Side-chain replacements in a minibinder against a thioredoxin domain-containing protein

The target is a thioredoxin domain-containing protein from Bacillaceae.

Target sequence: MIELNIEEINERLTKREDLFVFIYTPLCGTCTVAKKMLEVVEEMLPMIKIYTININQAPTFAQKWQVKSVPALYIFQKGFSVKQIYAFHSIMHVHQLLLPYTLIKKGDI

Starting binder sequence: SEERERLIAILREVKRRIVMAHLRRPDHVMETAGGEDQDRQLRRILRQYARAMRRFYRRARRRLAAVQ

Modelled complex:
């Protein structure tokens, strides 16, 4: 997973990109567990790239997108938030939640 | 071709089963190990998964090349 600053994430969203954004704070035990789960899922779903943002350094992002708590994974399509995940029950659970967002081209395995 | 499309559907199902078989192991490690030992076990599982997927795709490419 790759850390971005708020300007980099906002620029991509303004360009209507598809993004997976993990939102966290430092010294957060539940965030550490969720991040580790997402690192495994990202390795098992290589067509998905997850970016991270420290919410303490991005309060305007949290306000704009109405982020309720951390850890959170936000899924953006065409620059809009389409899914907000706050529950990280297991690697299997997170994998199932993200699998529909993997783009498999016609004829690809 | 219809034969090729049928093979792709079969291969997608085989891939799904391989992925499901490997998903239980990382969760068990998250529950039973901690610290550096947890990290080492997760990396081992991911390497095993990567090898299984490489073998799967190599075989899949050969099978697809045999159909038109």

Every structure described here, and every gain, loss or lack of change in binding, is computed rather than measured.

Step 1. Summary for D to F at binder position 39: a large predicted setback. In the starting design, D39 on helix 2 forms a salt bridge with target K36. Phenylalanine offers that lysine a bulky ring in place of a negative charge, and the variant has no reliable placement on the target. The lost charge pairing is a likely cause. The starting design remains the incumbent, the best design so far and the base for the next replacement.

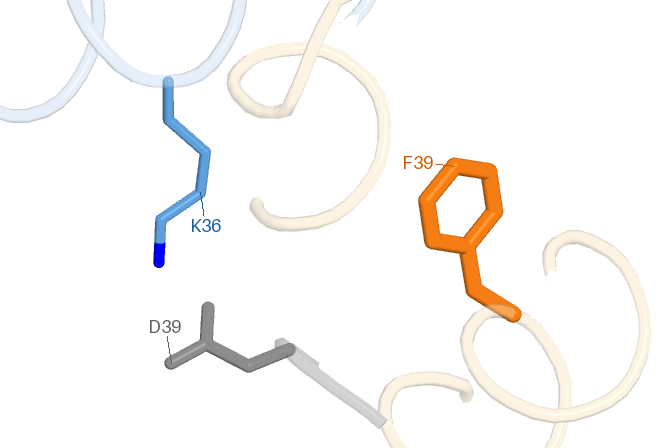
D to F at position 39 near target K36, overlaid on the earlier pose, with the old side chain gray, the new one orange and target residues blue. These views use one predicted model apiece and draw its polar contacts as dashes; only those that persist from model to model count as bonds in the text.

Step 2. With A to G at position 21, the binder's predicted grip loosens sharply. A21, on helix 1, makes no lasting contact with the target, yet the variant finds no dependable binding mode. The contacts do not explain this, though flexible glycine may destabilize the helix.

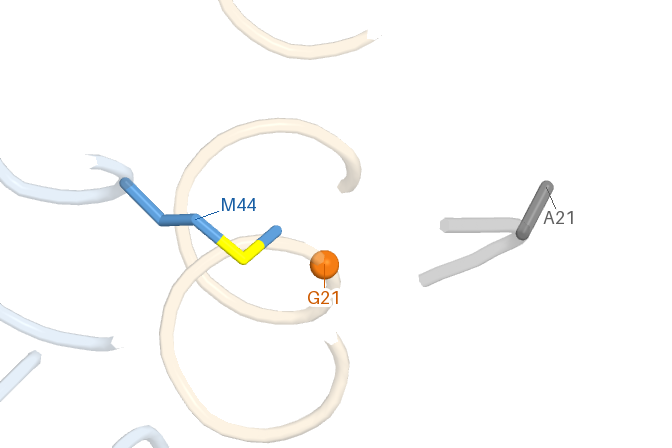
A to G at position 21, overlaid on the earlier pose, with target M44.

Step 3. For K to M at position 15, computed binding is much lower. K15, on helix 1, rests against target I109 and hydrogen bonds to its backbone. Methionine has a similar reach but no charged amine to donate that bond, and the variant cannot be placed with confidence. A greasy chain alone appears insufficient here.

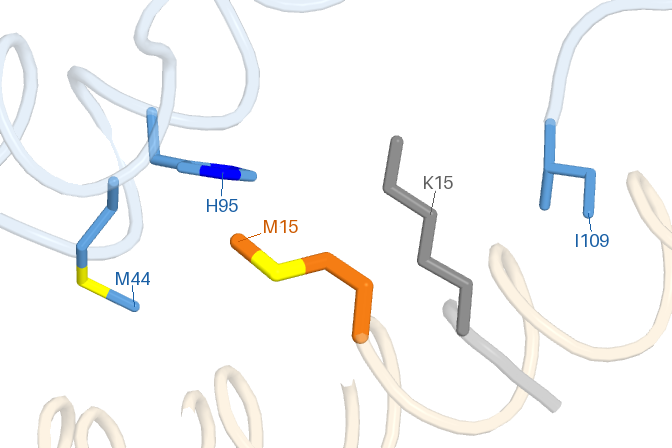
K to M at position 15, overlaid on the earlier pose, with target M44, H95 and I109.

Step 4. Applied to this binder, D to E at position 27 is predicted to be detrimental to binding. D27, on helix 1, lies against target S90 and I91 and hydrogen bonds to the backbone of I91 and M92. These begin a target helix, where exposed amide groups generally welcome a carboxylate. Glutamate keeps those contacts, but binder L42 loses touch with target K36. The longer side chain may hold the same bonds at a cost to the fit nearby.

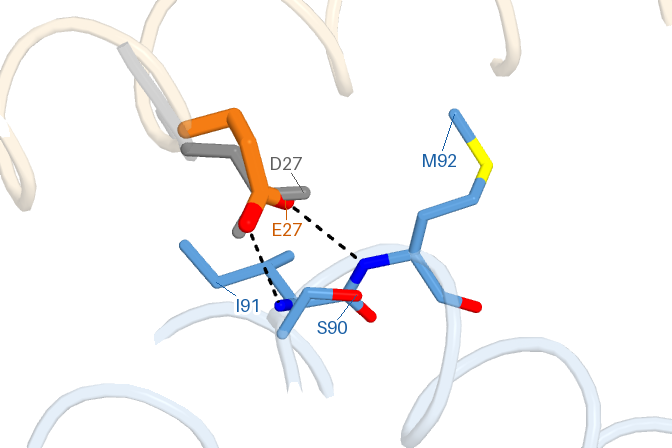
D to E at position 27, with target S90, I91 and M92.

Step 5. Summary for Y to F at position 49: a roughly neutral change in predicted binding. Y49, on helix 2, leans on target M44 and hydrogen bonds to its backbone. Phenylalanine keeps the packing and gives up the bond, which suggests that the hydroxyl adds little. The replacement is not carried forward.

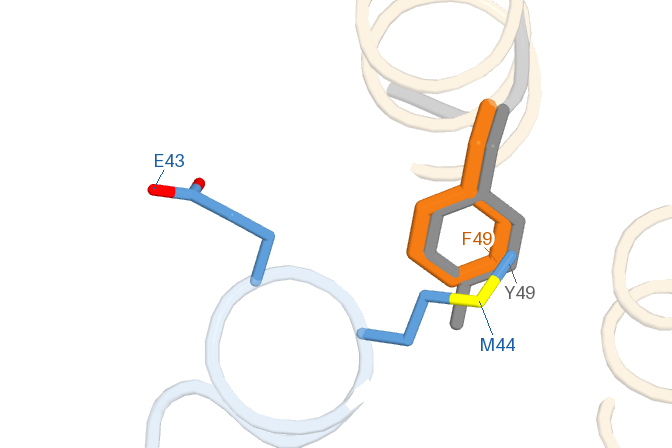
Y to F at position 49, with target E43 and M44.

Step 6. With H to F at position 22, the modelled grip on the target tightens. This helix 1 residue only grazes target M44, before and after, so no new contact accounts for the gain. A nonpolar ring may simply suit the surroundings of a methionine better, or may steady the binder's own fold. The F22 variant becomes the incumbent.

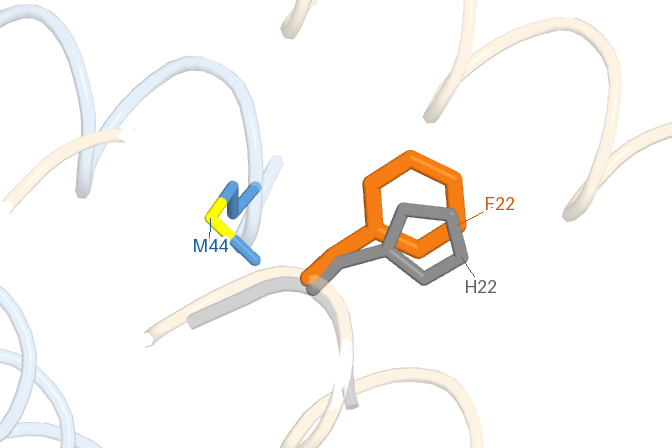
H to F at position 22, with target M44.

Step 7. For D to L at position 27, predicted binding falls far below the incumbent's. Leucine branches much as aspartate does, but its side chain cannot accept hydrogen bonds from the backbone of target I91 and M92. No trustworthy complex emerges, consistent with this site preferring a polar partner.

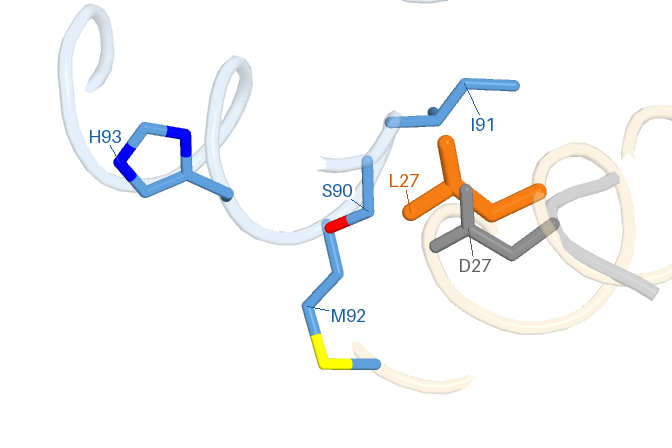
D to L at position 27, overlaid on the earlier pose, with target S90, I91, M92 and H93.

Step 8. Applied to the incumbent, K to V at position 15 is predicted to be highly detrimental. The variant's position on the target becomes uncertain. Valine is short, is a poorer helix former, and cannot reproduce the lysine's hydrogen bond to target I109. Since the longer methionine also fares badly, lost reach is unlikely to be the whole explanation.

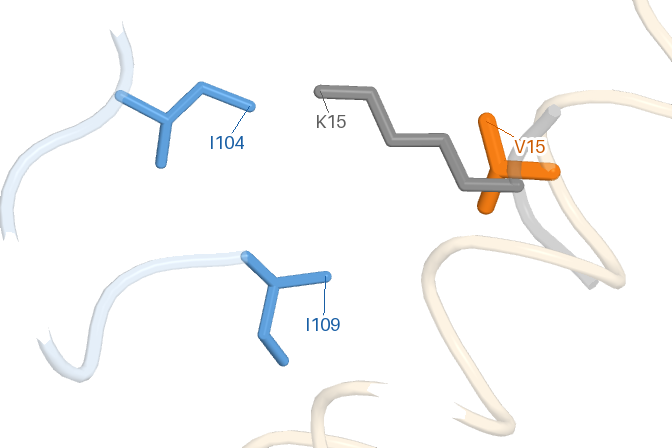
K to V at position 15, overlaid on the earlier pose, with target I104 and I109.

Step 9. Summary for Q to L at position 48: a major computed setback. Neither side chain at this helix 2 position keeps in contact with the target. Elsewhere, binder L42 comes away from target K36, but that hardly explains so large a drop. A position without target contacts is not necessarily free to change.

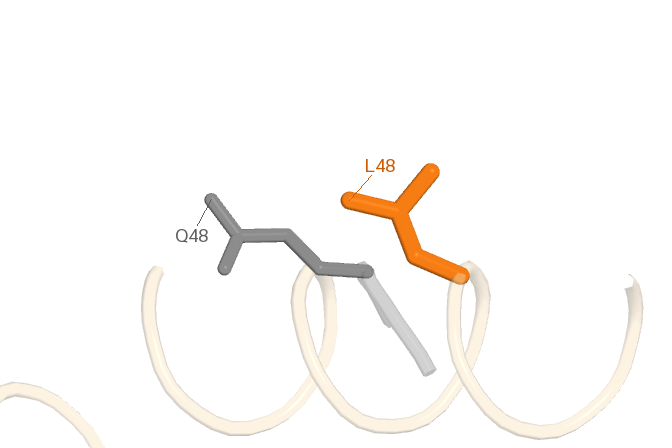
Q to L at position 48, with no target residue near enough to draw.

Step 10. With D to G at position 39, the predicted grip loosens. Glycine removes the salt bridge to target K36 and supplies no contact in its place. Helix 1 is affected too: binder I8 leaves target G107, binder L11 leaves target I109, and binder R12 loses its hydrogen bond to the backbone of target D108. Removing the side chain hurts, as enlarging it does, which points to the charge as the useful feature.

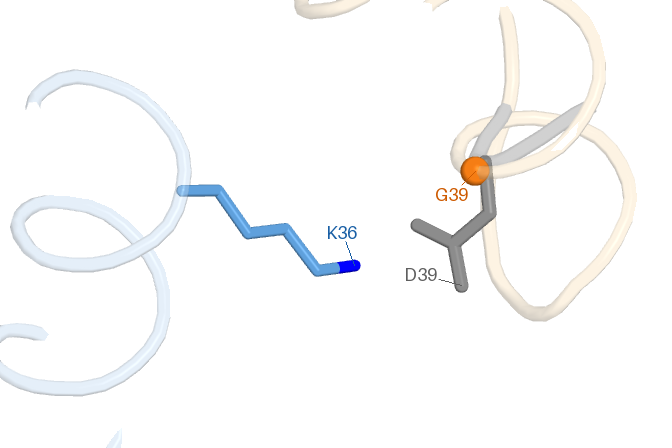
D to G at position 39, with target K36.

Step 11. For D to M at position 27, modelled binding is lower. Methionine settles against target I91 and M92 without the aspartate's hydrogen bonds to their backbone. Binder V19 gains a contact with target H95, while binder L42 parts from target K36. The new packing apparently does not repay the lost bonds, although methionine's flexibility may explain why it costs less than leucine.

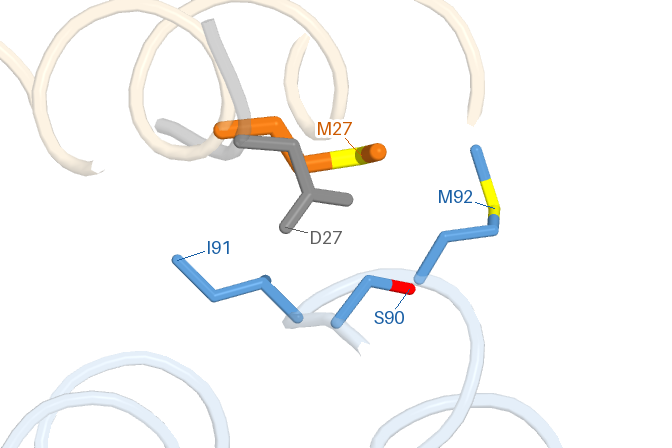
D to M at position 27, with target S90, I91 and M92.

Step 12. Applied to the incumbent, L to Y at position 64 is expected to harm binding. L64, late in helix 2, touches target I109, whereas tyrosine makes no stable target contact. Binder I8 and L11 also lose their packing against target G107 and I109, and binder R12 its bond to target D108. The larger ring may disturb the cluster of side chains that cradles the target's tail.

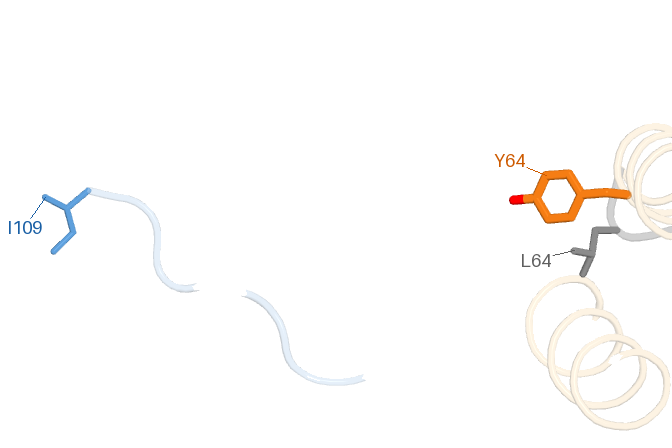
L to Y at position 64, with target I109.

Step 13. Summary for L to D at position 42: a severe predicted setback. L42, on helix 2, sits against target K36 and V40, and with aspartate there the binder has no well-defined docking position. Although a lysine is close by, a charge beside the nonpolar valine probably costs more than any new pairing could return. Aspartate also supports a helix less well than leucine.

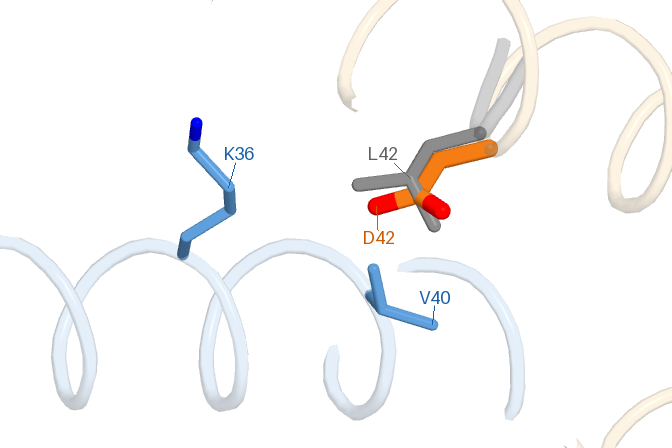
L to D at position 42, overlaid on the earlier pose, with target K36 and V40.

Step 14. With I to K at position 8, the computed grip loosens greatly. I8, on helix 1, lies against target G107, where the absence of a side chain leaves the backbone open to close packing. Lysine does not keep this contact, and the binder shifts on the target. Binder R12 loses its bond to target D108, and binder M30 and L42 separate from target M37 and K36, respectively. A compact nonpolar residue here seems to help align the wider interface.

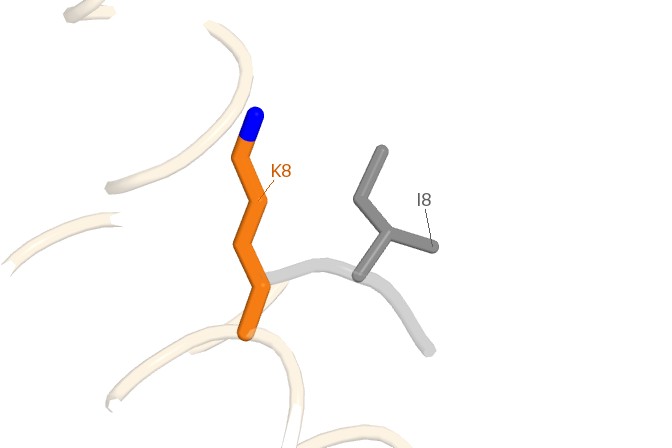
I to K at position 8, with the old binder overlaid on the new pose and no target residue near enough to draw.

Step 15. For K to R at position 15, predicted binding is far lower. Arginine preserves the positive charge and can donate hydrogen bonds, yet it too leaves the binder without a convincing placement. Taken with methionine and valine, this suggests that the contact with target I109 depends on lysine's particular geometry, a slender chain ending in a small charged tip.

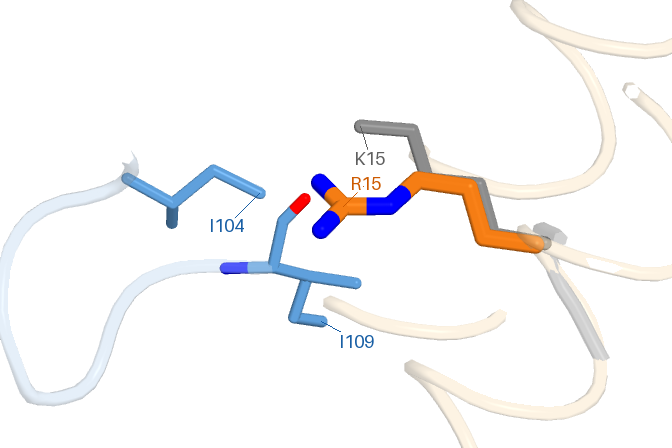
K to R at position 15, overlaid on the earlier pose, with target I104 and I109.

Step 16. Applied to the incumbent, L to Q at position 23 is predicted to weaken binding. L23, on helix 1, nestles among target M44, M92 and H95. Glutamine touches the same residues and adds a hydrogen bond to H95. The likely cost is stripping water from a polar amide to seat it between methionines, a penalty that an extra bond need not cover.

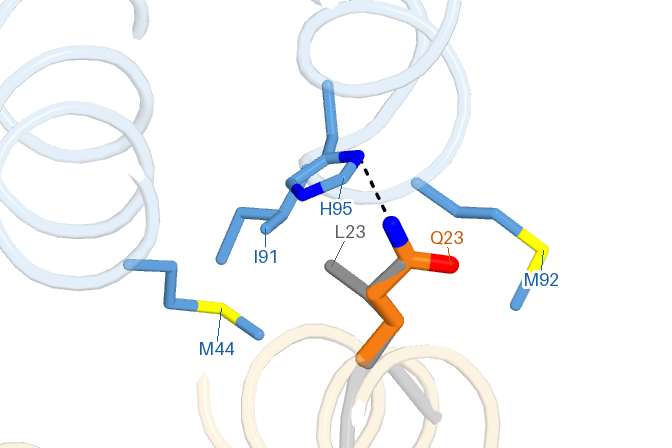
L to Q at position 23, with target M44, I91, M92 and H95.

Step 17. Summary for D to R at position 39: a large setback in modelled binding. The acid that pairs with target K36 becomes a like charge and makes no lasting target contact. The binder moves, its I8 and L11 leave target G107 and I109, and its K15 loses the hydrogen bond to the I109 backbone. Repulsion and bulk plausibly add to the loss of the salt bridge seen with glycine.

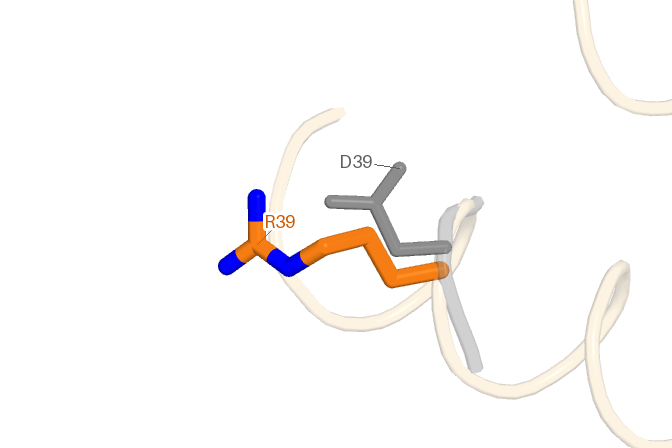
D to R at position 39, with the old binder overlaid on the new pose and no target residue near enough to draw.

Step 18. With P to L at position 26, the predicted grip tightens. P26, on helix 1, contacts target V40 and I91, and leucine keeps these while also reaching target M44. Binder M30 gains packing against target I91, although binder L42 gives up target V40. Leucine probably fills this nonpolar patch more fully, and it may also help the helix by restoring the backbone NH that proline lacks. This variant becomes the incumbent.

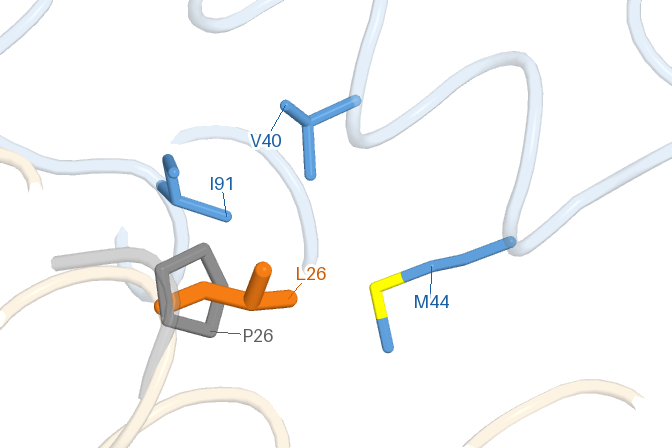
P to L at position 26, with target V40, M44 and I91.

The best design overall carries H to F at position 22 and P to L at position 26. It is predicted to bind far better than the starting design, and its interface is modelled with confidence.

Final binder sequence: SEERERLIAILREVKRRIVMAFLRRLDHVMETAGGEDQDRQLRRILRQYARAMRRFYRRARRRLAAVQ

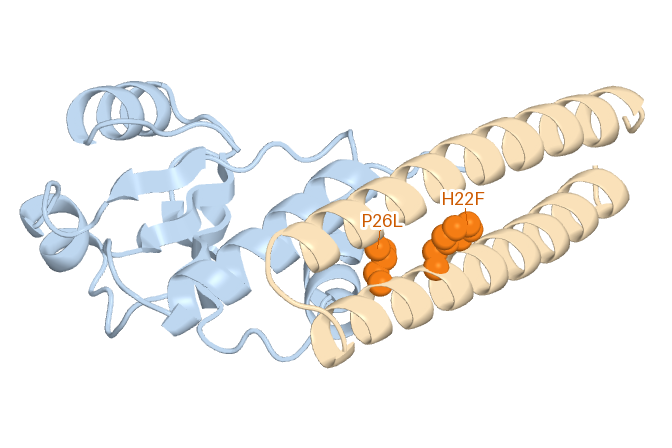
The whole final complex, with the target pale blue, the binder pale orange and the side chains that differ from the start as orange spheres.

The predictions favor a binder that covers the target's V40, M44, I91 and M92 with nonpolar side chains. Leucine suits binder positions 23 and 26, with M20, M30 and L46 extending the covered surface. Phenylalanine is preferred to histidine at position 22, and either tyrosine or phenylalanine serves at 49.

Around that patch, the predictions favor specific polar partners: aspartate at binder position 27 for the backbone of target I91 and M92, and aspartate at 39 for target K36, which binder Q38 and L42 also contact. The target's tail, G107 to I109, is best held by lysine at binder position 15 and isoleucine at 8, alongside binder L11, R12, F56 and Y57.

The computed results argue against removing or reversing the charge at binder position 39, making 27 nonpolar, and putting polar or charged groups at 8, 23 or 42. They also disfavor glycine at 21, leucine at 48 and tyrosine at 64. Even replacements that preserve charge, K to R at position 15 and D to E at position 27, lower predicted binding, so where a side chain bonds to this target's backbone, its length and shape appear to matter along with its charge.